# Reading a nanobody interface, edit by edit

The target is 1,4-dihydroxy-6-naphthoate synthase from Bacillales, or possibly one domain of it. The binder is a nanobody of 114 residues.

Target sequence: MESQYDLFTKIFLDTDQEKTSVVETVSMIAKGSVTGSTILTEQAEIFIFNNGDFFEEKRNQGSDEFLYYRYYLDIEPIEDVDEKVYIAEISKLLAKLWDSGFKAIASCDFEDEFPRKGGYNFEER

Starting binder: DVQLQESGGGLVQAGGSLRLSCAASGSLADMITVGWWRQAPGKEREFVARITSRGTTYLADSVKGRFTISIDSAENTLALQMNRLKPEDTAVYYCFAIDDQTYWGQGTQVTVSS

The two are predicted to dock like this:
């Protein structure tokens, strides 16, 4: 693979847990350390934000429900990260979030390279 | 490799209780998170509950107030206490554990009759 993506990754994340619990759980899944509101891993910095567009009645309805999820993660690669390693680690993070019961949908230049194309609700046939 | 085995499923009347157990070949306390999913016939898998190594729990809205998840570190077992069971709780229940990858049990059937 010789292509270079913009590695910035956004993951929309839904759960009824409070933000502090989400930060704790995501940091354990990503094997990162928490500093303030940031999780630092070997490949990336992960920032967890409340989604200002959160809307209870829409977060479970339709193909664009992710716009109304409670949280999102902004993930920025560390300087000089290996592209393949970064993509592989984010793929593992997504899969573990899904297996843990989070609704998670990724948005980035390379989302088609993720399992289920980055969406917990993608059905590939 | 961690192997998981569920037990405690069965037939129960609506309003009744069951306690599921999941035995692990590796230490559950060393896992990032452990928990339960379920799958009813003809439906997609549904998340039920998880507990992290630090004891933080989360339960799906459909079971909050009725189910409790816990780890017995001495017995190295994960438990799901299910109270006030409803017919819609009928499903195969799978335990899971996550470290570098996700491990799944084979499932135990829970049937709630009306």
């Amino acid at each position: 693979m010789e292509s270079q993506y913009d590695l910035f990754t956004k993951i929309f994340l839904d759960t009824d847990q409070e933000k502090t619990s989400v930060v704790e759980t995501v940091s354990m899944i990503a094997k990162g350390s928490v500093t303030g509101s940031t999780i630092l891993t070997e490949q990336a910095e992960i920032f967890i934000f409340n989604n200002g567009d959160f809307f209870e009645e829409k977060r479970n309805q339709g193909s664009d429900e992710f716009l109304y999820y409670r949280y999102y993660l902004d993930i920025e690669p560390i300087e000089d990260v290996d592209e393949k390693v970064y993509i592989a680690e984010i793929s593992k993070l997504l899969a573990k979030l899904w297996d843990s019961g989070f609704k998670a949908i990724a948005s980035c230049d390379f989302e088609d390279e993720f399992p289920r194309k980055g969406g917990y609700n993608f059905e590939e046939r | 490799d961690v192997q998981l085995q569920e037990s405690g499923g069965g037939l129960v009347q609506a309003g009744g209780s069951l306690r599921l157990s999941c035995a692990a070949s590796g230490s559950l306390a060393d896992m990032i998170t452990v928990g339960w999913w379920r799958q009813a016939p003809g439906k997609e898998r549904e998340f039920v509950a998880r507990i992290t190594s630090r004891g933080t729990t989360y339960l799906a809205d459909s079971v909050k107030g009725r189910f409790t998840i816990s780890i017995d570190s001495a017995e190295n077992t994960l438990a799901l206490q299910m109270n006030r069971l409803k017919p819609e709780d009928t499903a195969v229940y799978y335990c899971f554990a996550i470290d570098d990858q996700t491990y799944w049990g084979q499932g135990t059937q829970v049937t709630v009759s009306s």

The site includes helical target residues between S21 and I29 and between K92 and S100, with loop residues such as Q17, K31 and F102 alongside. Numbering runs sequentially along each chain and follows no antibody scheme. None of these binders has been made or tested; structures and outcomes alike are computed.

Each step edits the parent sequence, the best binder so far, and is compared with it.

## 1. T56→L

Binder T56, in CDR2, hydrogen-bonds to target E24. What is your verdict on T56→L: help, hindrance or neither?

Prediction: A help. Leucine gives up the hydrogen bond and rests against target S21. Covering this helix surface probably matters more than an exposed polar bond. L56 enters the parent sequence.

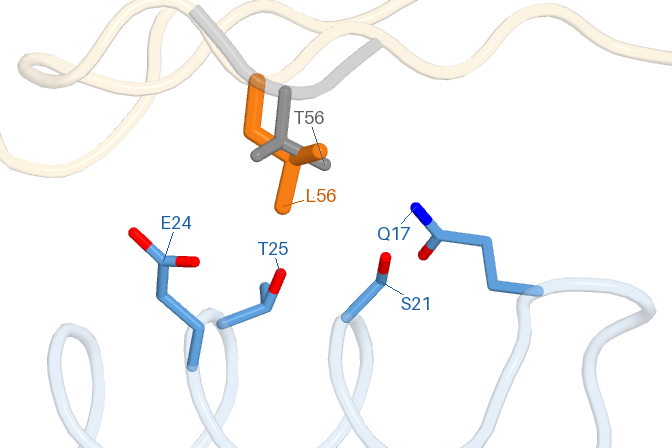
T56→L near target S21 and E24, with the old side chain gray, the new one orange and target residues blue. Dashes in these pictures mark polar contacts in a single prediction; the text follows the consensus of the predictions, so the two can differ.

## 2. T33→N

Binder T33, in CDR1, only grazes target S100. Does T33→N raise, lower or preserve binding?

Prediction: It lowers it sharply, and no reliable bound arrangement emerges. So faint a contact hardly explains this; perhaps the position needs a branched, partly nonpolar side chain. T33 stays.

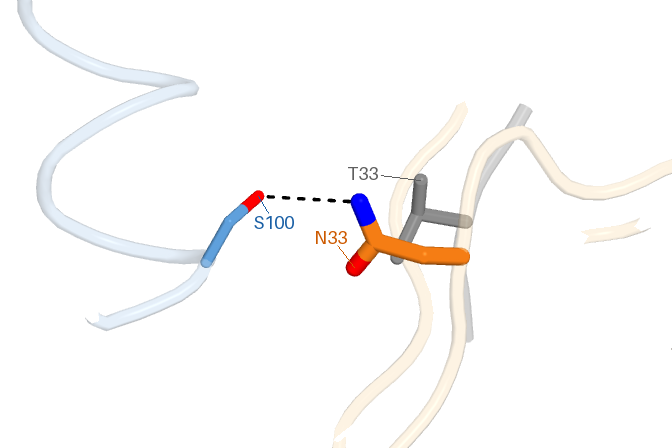
T33→N beside target S100.

## 3. M31→F + I98→M

Binder M31, in CDR1, has no lasting target contact, while I98, in CDR3, lies against target K96 and D99. Does M31→F + I98→M improve binding?

Prediction: No, it is roughly neutral. F31 also stays clear of the target, and M98 keeps both contacts, plausibly as one nonpolar chain standing in for another. Neither edit is kept.

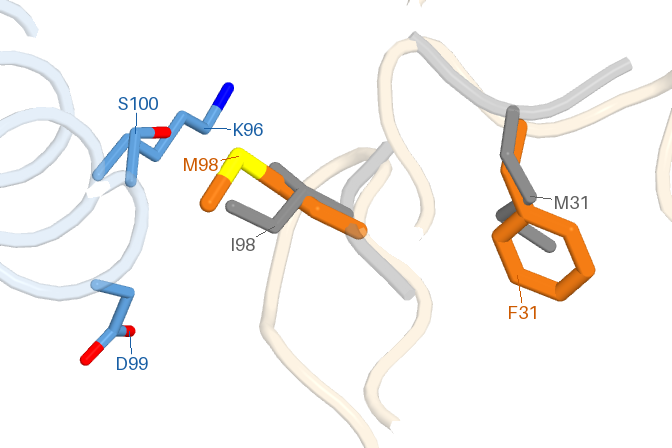
M31→F + I98→M with target K96, D99 and S100.

## 4. R50→Y + I98→S

Binder R50, in CDR2, hydrogen-bonds to target Q17 and the S100 backbone, and lies against S100 and F102. Binder I98 covers target K96 and D99. How would R50→Y + I98→S change the interaction?

Prediction: It would weaken it. Y50 bonds to target Q17 and T25 but loses the backbone bond and F102, and little S98 scarcely reaches target K96. Binder R54 also loses its salt bridge to target E24. Either edit could be responsible, and both are dropped.

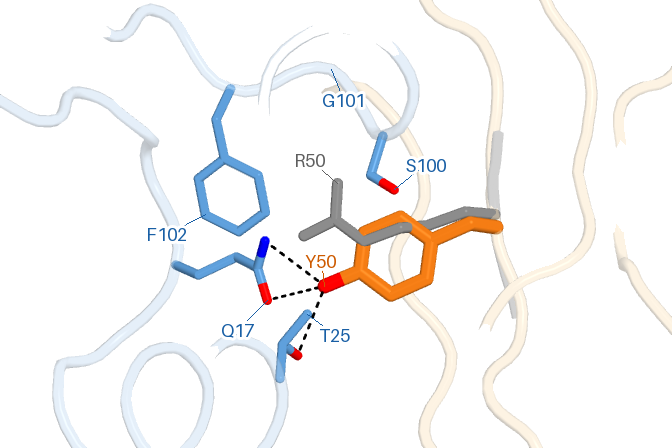
R50→Y among target Q17, T25, S100 and F102.

## 5. L56→H + Y58→G

In CDR2, binder L56 meets target S21, and Y58 leans on target Q17. Would L56→H + Y58→G count as affinity maturation?

Prediction: No, affinity erodes. H56 still meets S21, but G58 all but leaves Q17, and binder T52 and R54 slip off target M28. New polar contacts to target T15, D16 and K96 apparently cannot repay the lost packing. The parent sequence stands.

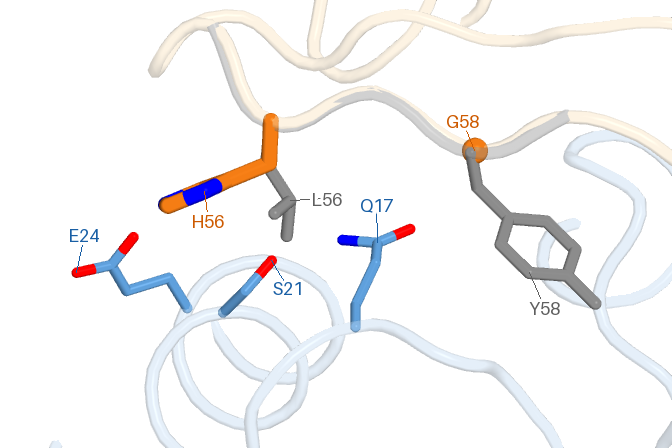
L56→H + Y58→G near target Q17, S21 and E24, with the old binder laid onto the new pose.

## 6. Y58→R + F96→I

Binder Y58 rests on target Q17, and F96, in CDR3, brushes target D99 and S100. Is Y58→R + F96→I a help, a hindrance or neither?

Prediction: A major hindrance, leaving no trustworthy model of the complex. Two aromatic rings go at once, so we cannot say which is missed more. Both are retained.

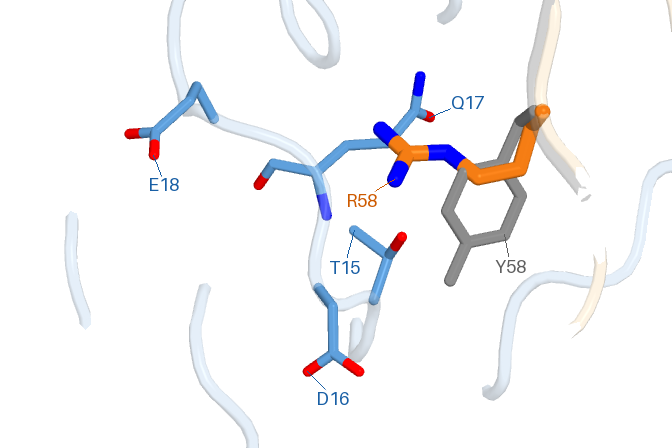
Y58→R near target T15 to E18, with the variant laid onto the parent's pose.

## 7. L56→T + I98→L

Binder L56 sits on target S21, and I98 on target K96 and D99. Will L56→T + I98→L raise, lower or preserve binding?

Prediction: It lowers it. T56 hardly reaches S21, L98 keeps only K96, and binder T52 and R54 leave target M28. Undoing step 1 could account for the decline, so L98 is not clearly at fault. We keep neither.

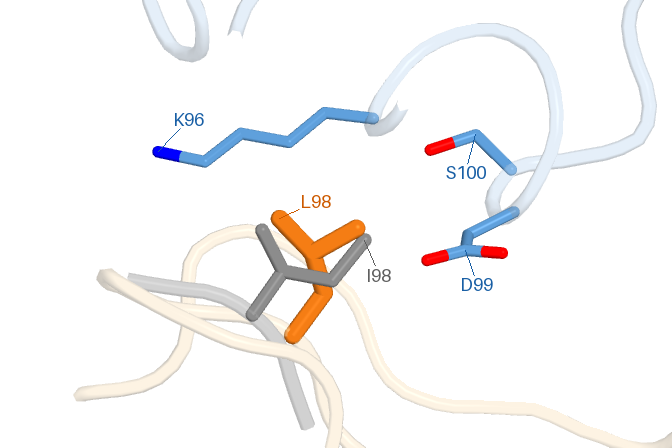
I98→L beside target K96, D99 and S100.

## 8. I32→G + L56→M

Binder I32, in CDR1, lies against target M28 and I29, and L56 against target S21. Does I32→G + L56→M improve binding?

Prediction: Yes. M56 spans target S21 and E24, perhaps because its flexible chain can follow the helix. G32 makes little contact, but binder T33 now settles on target I29. The salt bridge to target K31 passes from binder D100 to binder D99, and I98 leaves target D99. The pair shares the credit and joins the parent sequence.

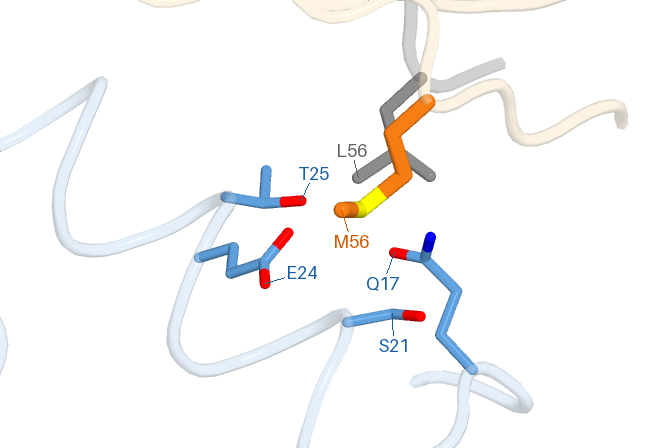
L56→M along target S21, E24 and T25.

## 9. G32→V + I98→T

Binder G32 skims target M28 and I29, while I98 contacts target K96. What would G32→V + I98→T do to the interaction?

Prediction: It would weaken it greatly, with no dependable placement on the target. Position 32 has already housed a larger branched residue, so suspicion leans toward the smaller, more polar T98, without proof. Both edits are discarded.

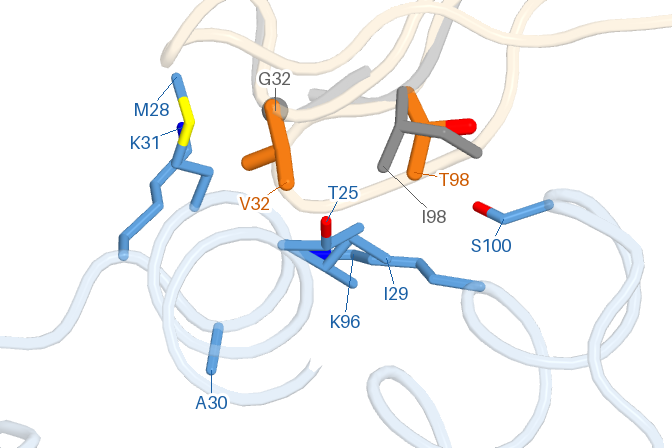
G32→V + I98→T near target M28, I29 and K96, with the variant laid onto the parent's pose.

## 10. A29→S + I98→M

Binder A29, in CDR1, makes no consistent target contact, and I98 rests on target K96. Is A29→S + I98→M an affinity-maturing change?

Prediction: No, affinity erodes severely, and the binding mode becomes uncertain. The contacts offer no explanation. M98 seemed tolerable in step 3, so either S29 disturbs its loop or methionine suits this newer parent less well. Neither carries forward.

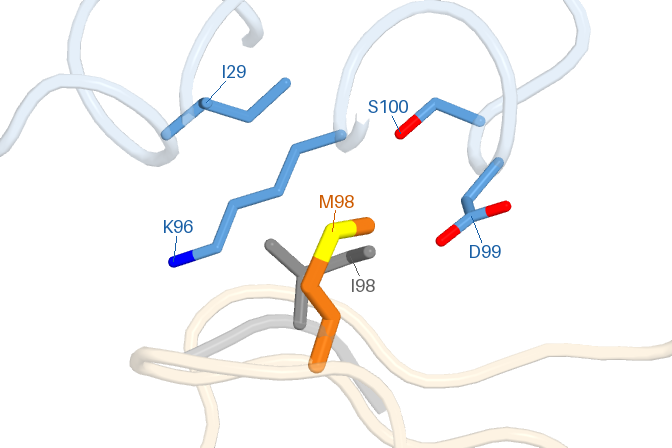
I98→M with target I29, K96, D99 and S100.

## 11. T52→K + F96→L

Binder T52, in CDR2, presses on target M28, and F96 on target S100. Your verdict on T52→K + F96→L: help, hindrance or neither?

Prediction: A serious hindrance; no convincing complex forms. A long, charged lysine may fit poorly beside methionine, and, as in step 6, the ring at 96 is gone. The causes cannot be separated, and the parent sequence is unchanged.

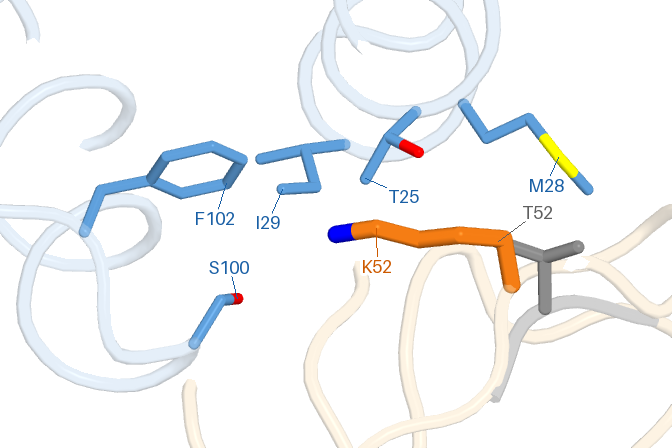
T52→K near target T25, M28 and I29, with the variant laid onto the parent's pose.

## 12. T33→I + R54→S

Binder T33 touches target I29, and R54, in CDR2, lies along target M28. Should T33→I + R54→S raise, lower or preserve binding?

Prediction: It raises it. I33 offers target I29 a fully nonpolar partner, S54 hydrogen-bonds to target E24, and binder I98 gains target S100. Isoleucine keeps threonine's branching, which fits our reading of step 2, though either edit may supply the gain. Both are adopted.

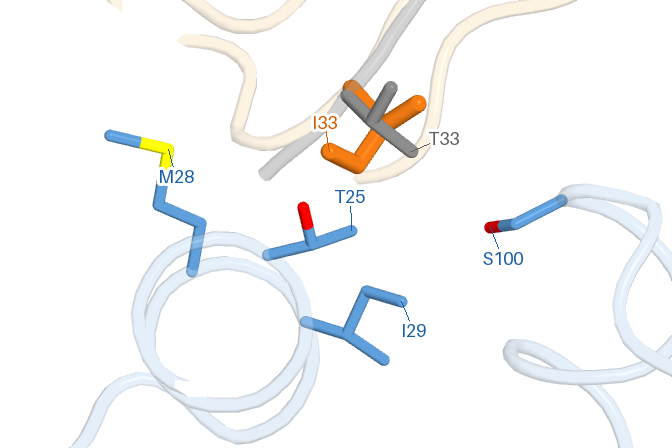
T33→I among target T25, M28, I29 and S100.

## 13. Y58→H

Binder Y58 lies against target Q17. Does Y58→H improve binding?

Prediction: No, it makes binding worse. H58 still meets Q17, so the contacts alone do not explain it. Tyrosine's larger ring may cover the glutamine better. Y58 remains.

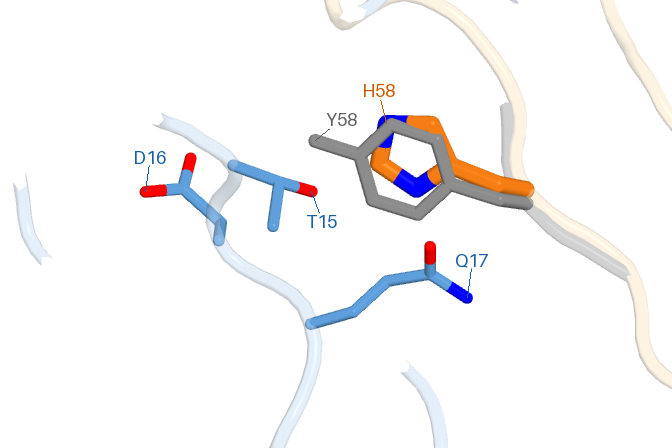
Y58→H beside target T15, D16 and Q17.

## 14. R50→N + Y58→K

Binder R50 bonds to target Q17 and the S100 backbone and touches F102; binder Y58 flanks Q17. How would R50→N + Y58→K alter the interaction?

Prediction: It would weaken it. The shorter N50 keeps only the backbone bond. K58 bonds to target T15 and touches Q17, G101 and F102, and binder T57's backbone bonds to Q17. These additions apparently cannot replace the original pair, which we keep.

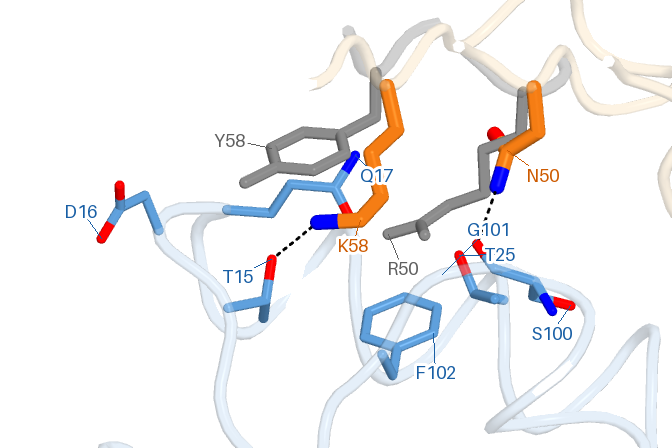
R50→N + Y58→K among target T15, Q17, S100, G101 and F102.

## 15. G32→I

Binder G32 is only just in reach of target M28. Would G32→I mature affinity?

Prediction: No, affinity stays about flat. I32 regains M28, and the salt bridge to target K31 returns from binder D99 to binder D100. This reversal suggests that M56 supplied the gain in step 8, though the parent has since changed. G32 stays.

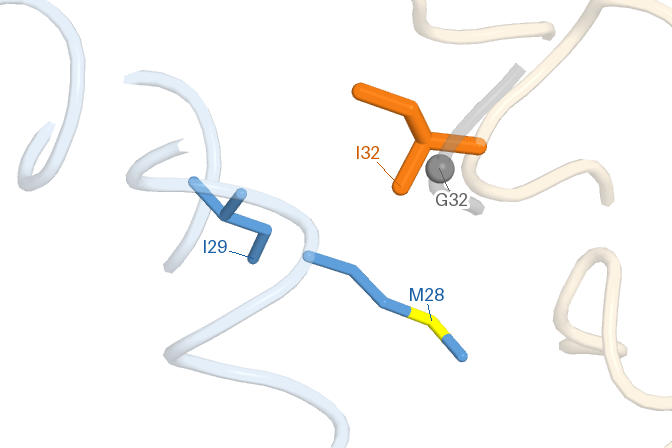
G32→I beside target M28 and I29.

## 16. S54→T + Y58→I

Binder S54 hydrogen-bonds to target E24, and Y58 leans on target Q17. Does S54→T + Y58→I help, hinder or do neither?

Prediction: It hinders. T54 keeps the bond and adds target M28, and I58 still touches Q17, but binder F96 loses target S100. Given step 13, losing tyrosine is the likelier cause. Neither edit is kept.

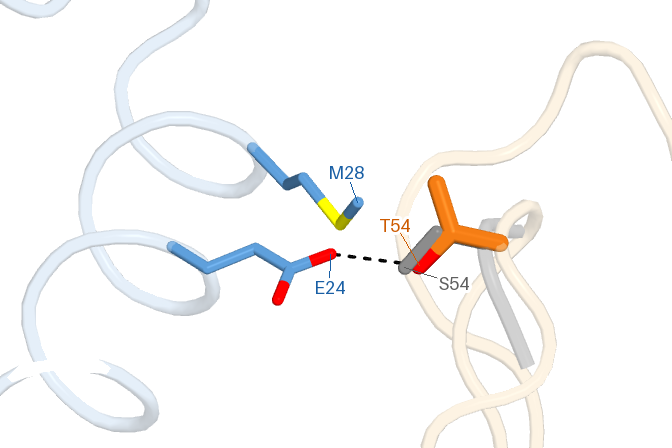
S54→T beside target E24 and M28.

## What does this target want?

The best design comes from step 12 and carries I32→G + T33→I + R54→S + T56→M. It is predicted to bind far better than the start, with a confidently modelled interface.

Final binder: DVQLQESGGGLVQAGGSLRLSCAASGSLADMGIVGWWRQAPGKEREFVARITSSGMTYLADSVKGRFTISIDSAENTLALQMNRLKPEDTAVYYCFAIDDQTYWGQGTQVTVSS

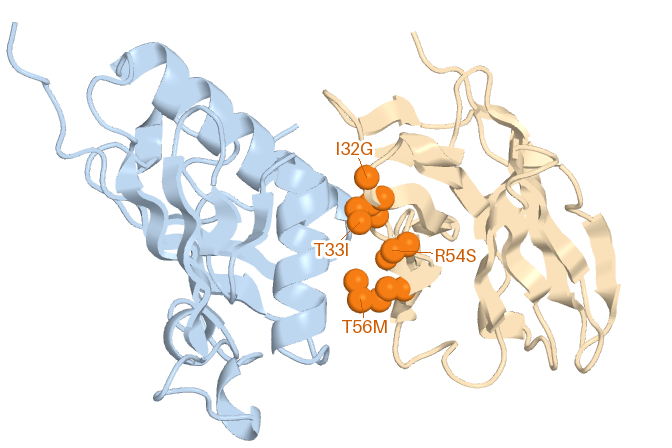
The final complex, with the target pale blue, the binder pale orange and side chains changed from the start as orange spheres.

Along the target helix from S21 to I29, the predictions favor mostly nonpolar cover: binder M56 across S21, E24 and T25, compact T52 on M28, and I33 on I29. A small hydroxyl at binder 54 suits target E24, while position 32 accepts glycine or isoleucine.

Around target Q17, they favor binder Y58 and the long R50, which also reaches target S100 and F102. On the other helix, they favor aromatic F96 and nonpolar I98 against target S100 and K96. Binder W37, F47, T102 and W104 meet target D99 to G101, and binder D99 pairs with target K31, but these positions are never varied.

The predictions argue against asparagine at binder 33 and against replacing Y58. Less firmly, since the edits come in pairs, they discourage replacing R50 or F96, lysine at 52, and small polar residues at 98. Extra hydrogen bonds do not appear to make up for losing well-fitted side chains.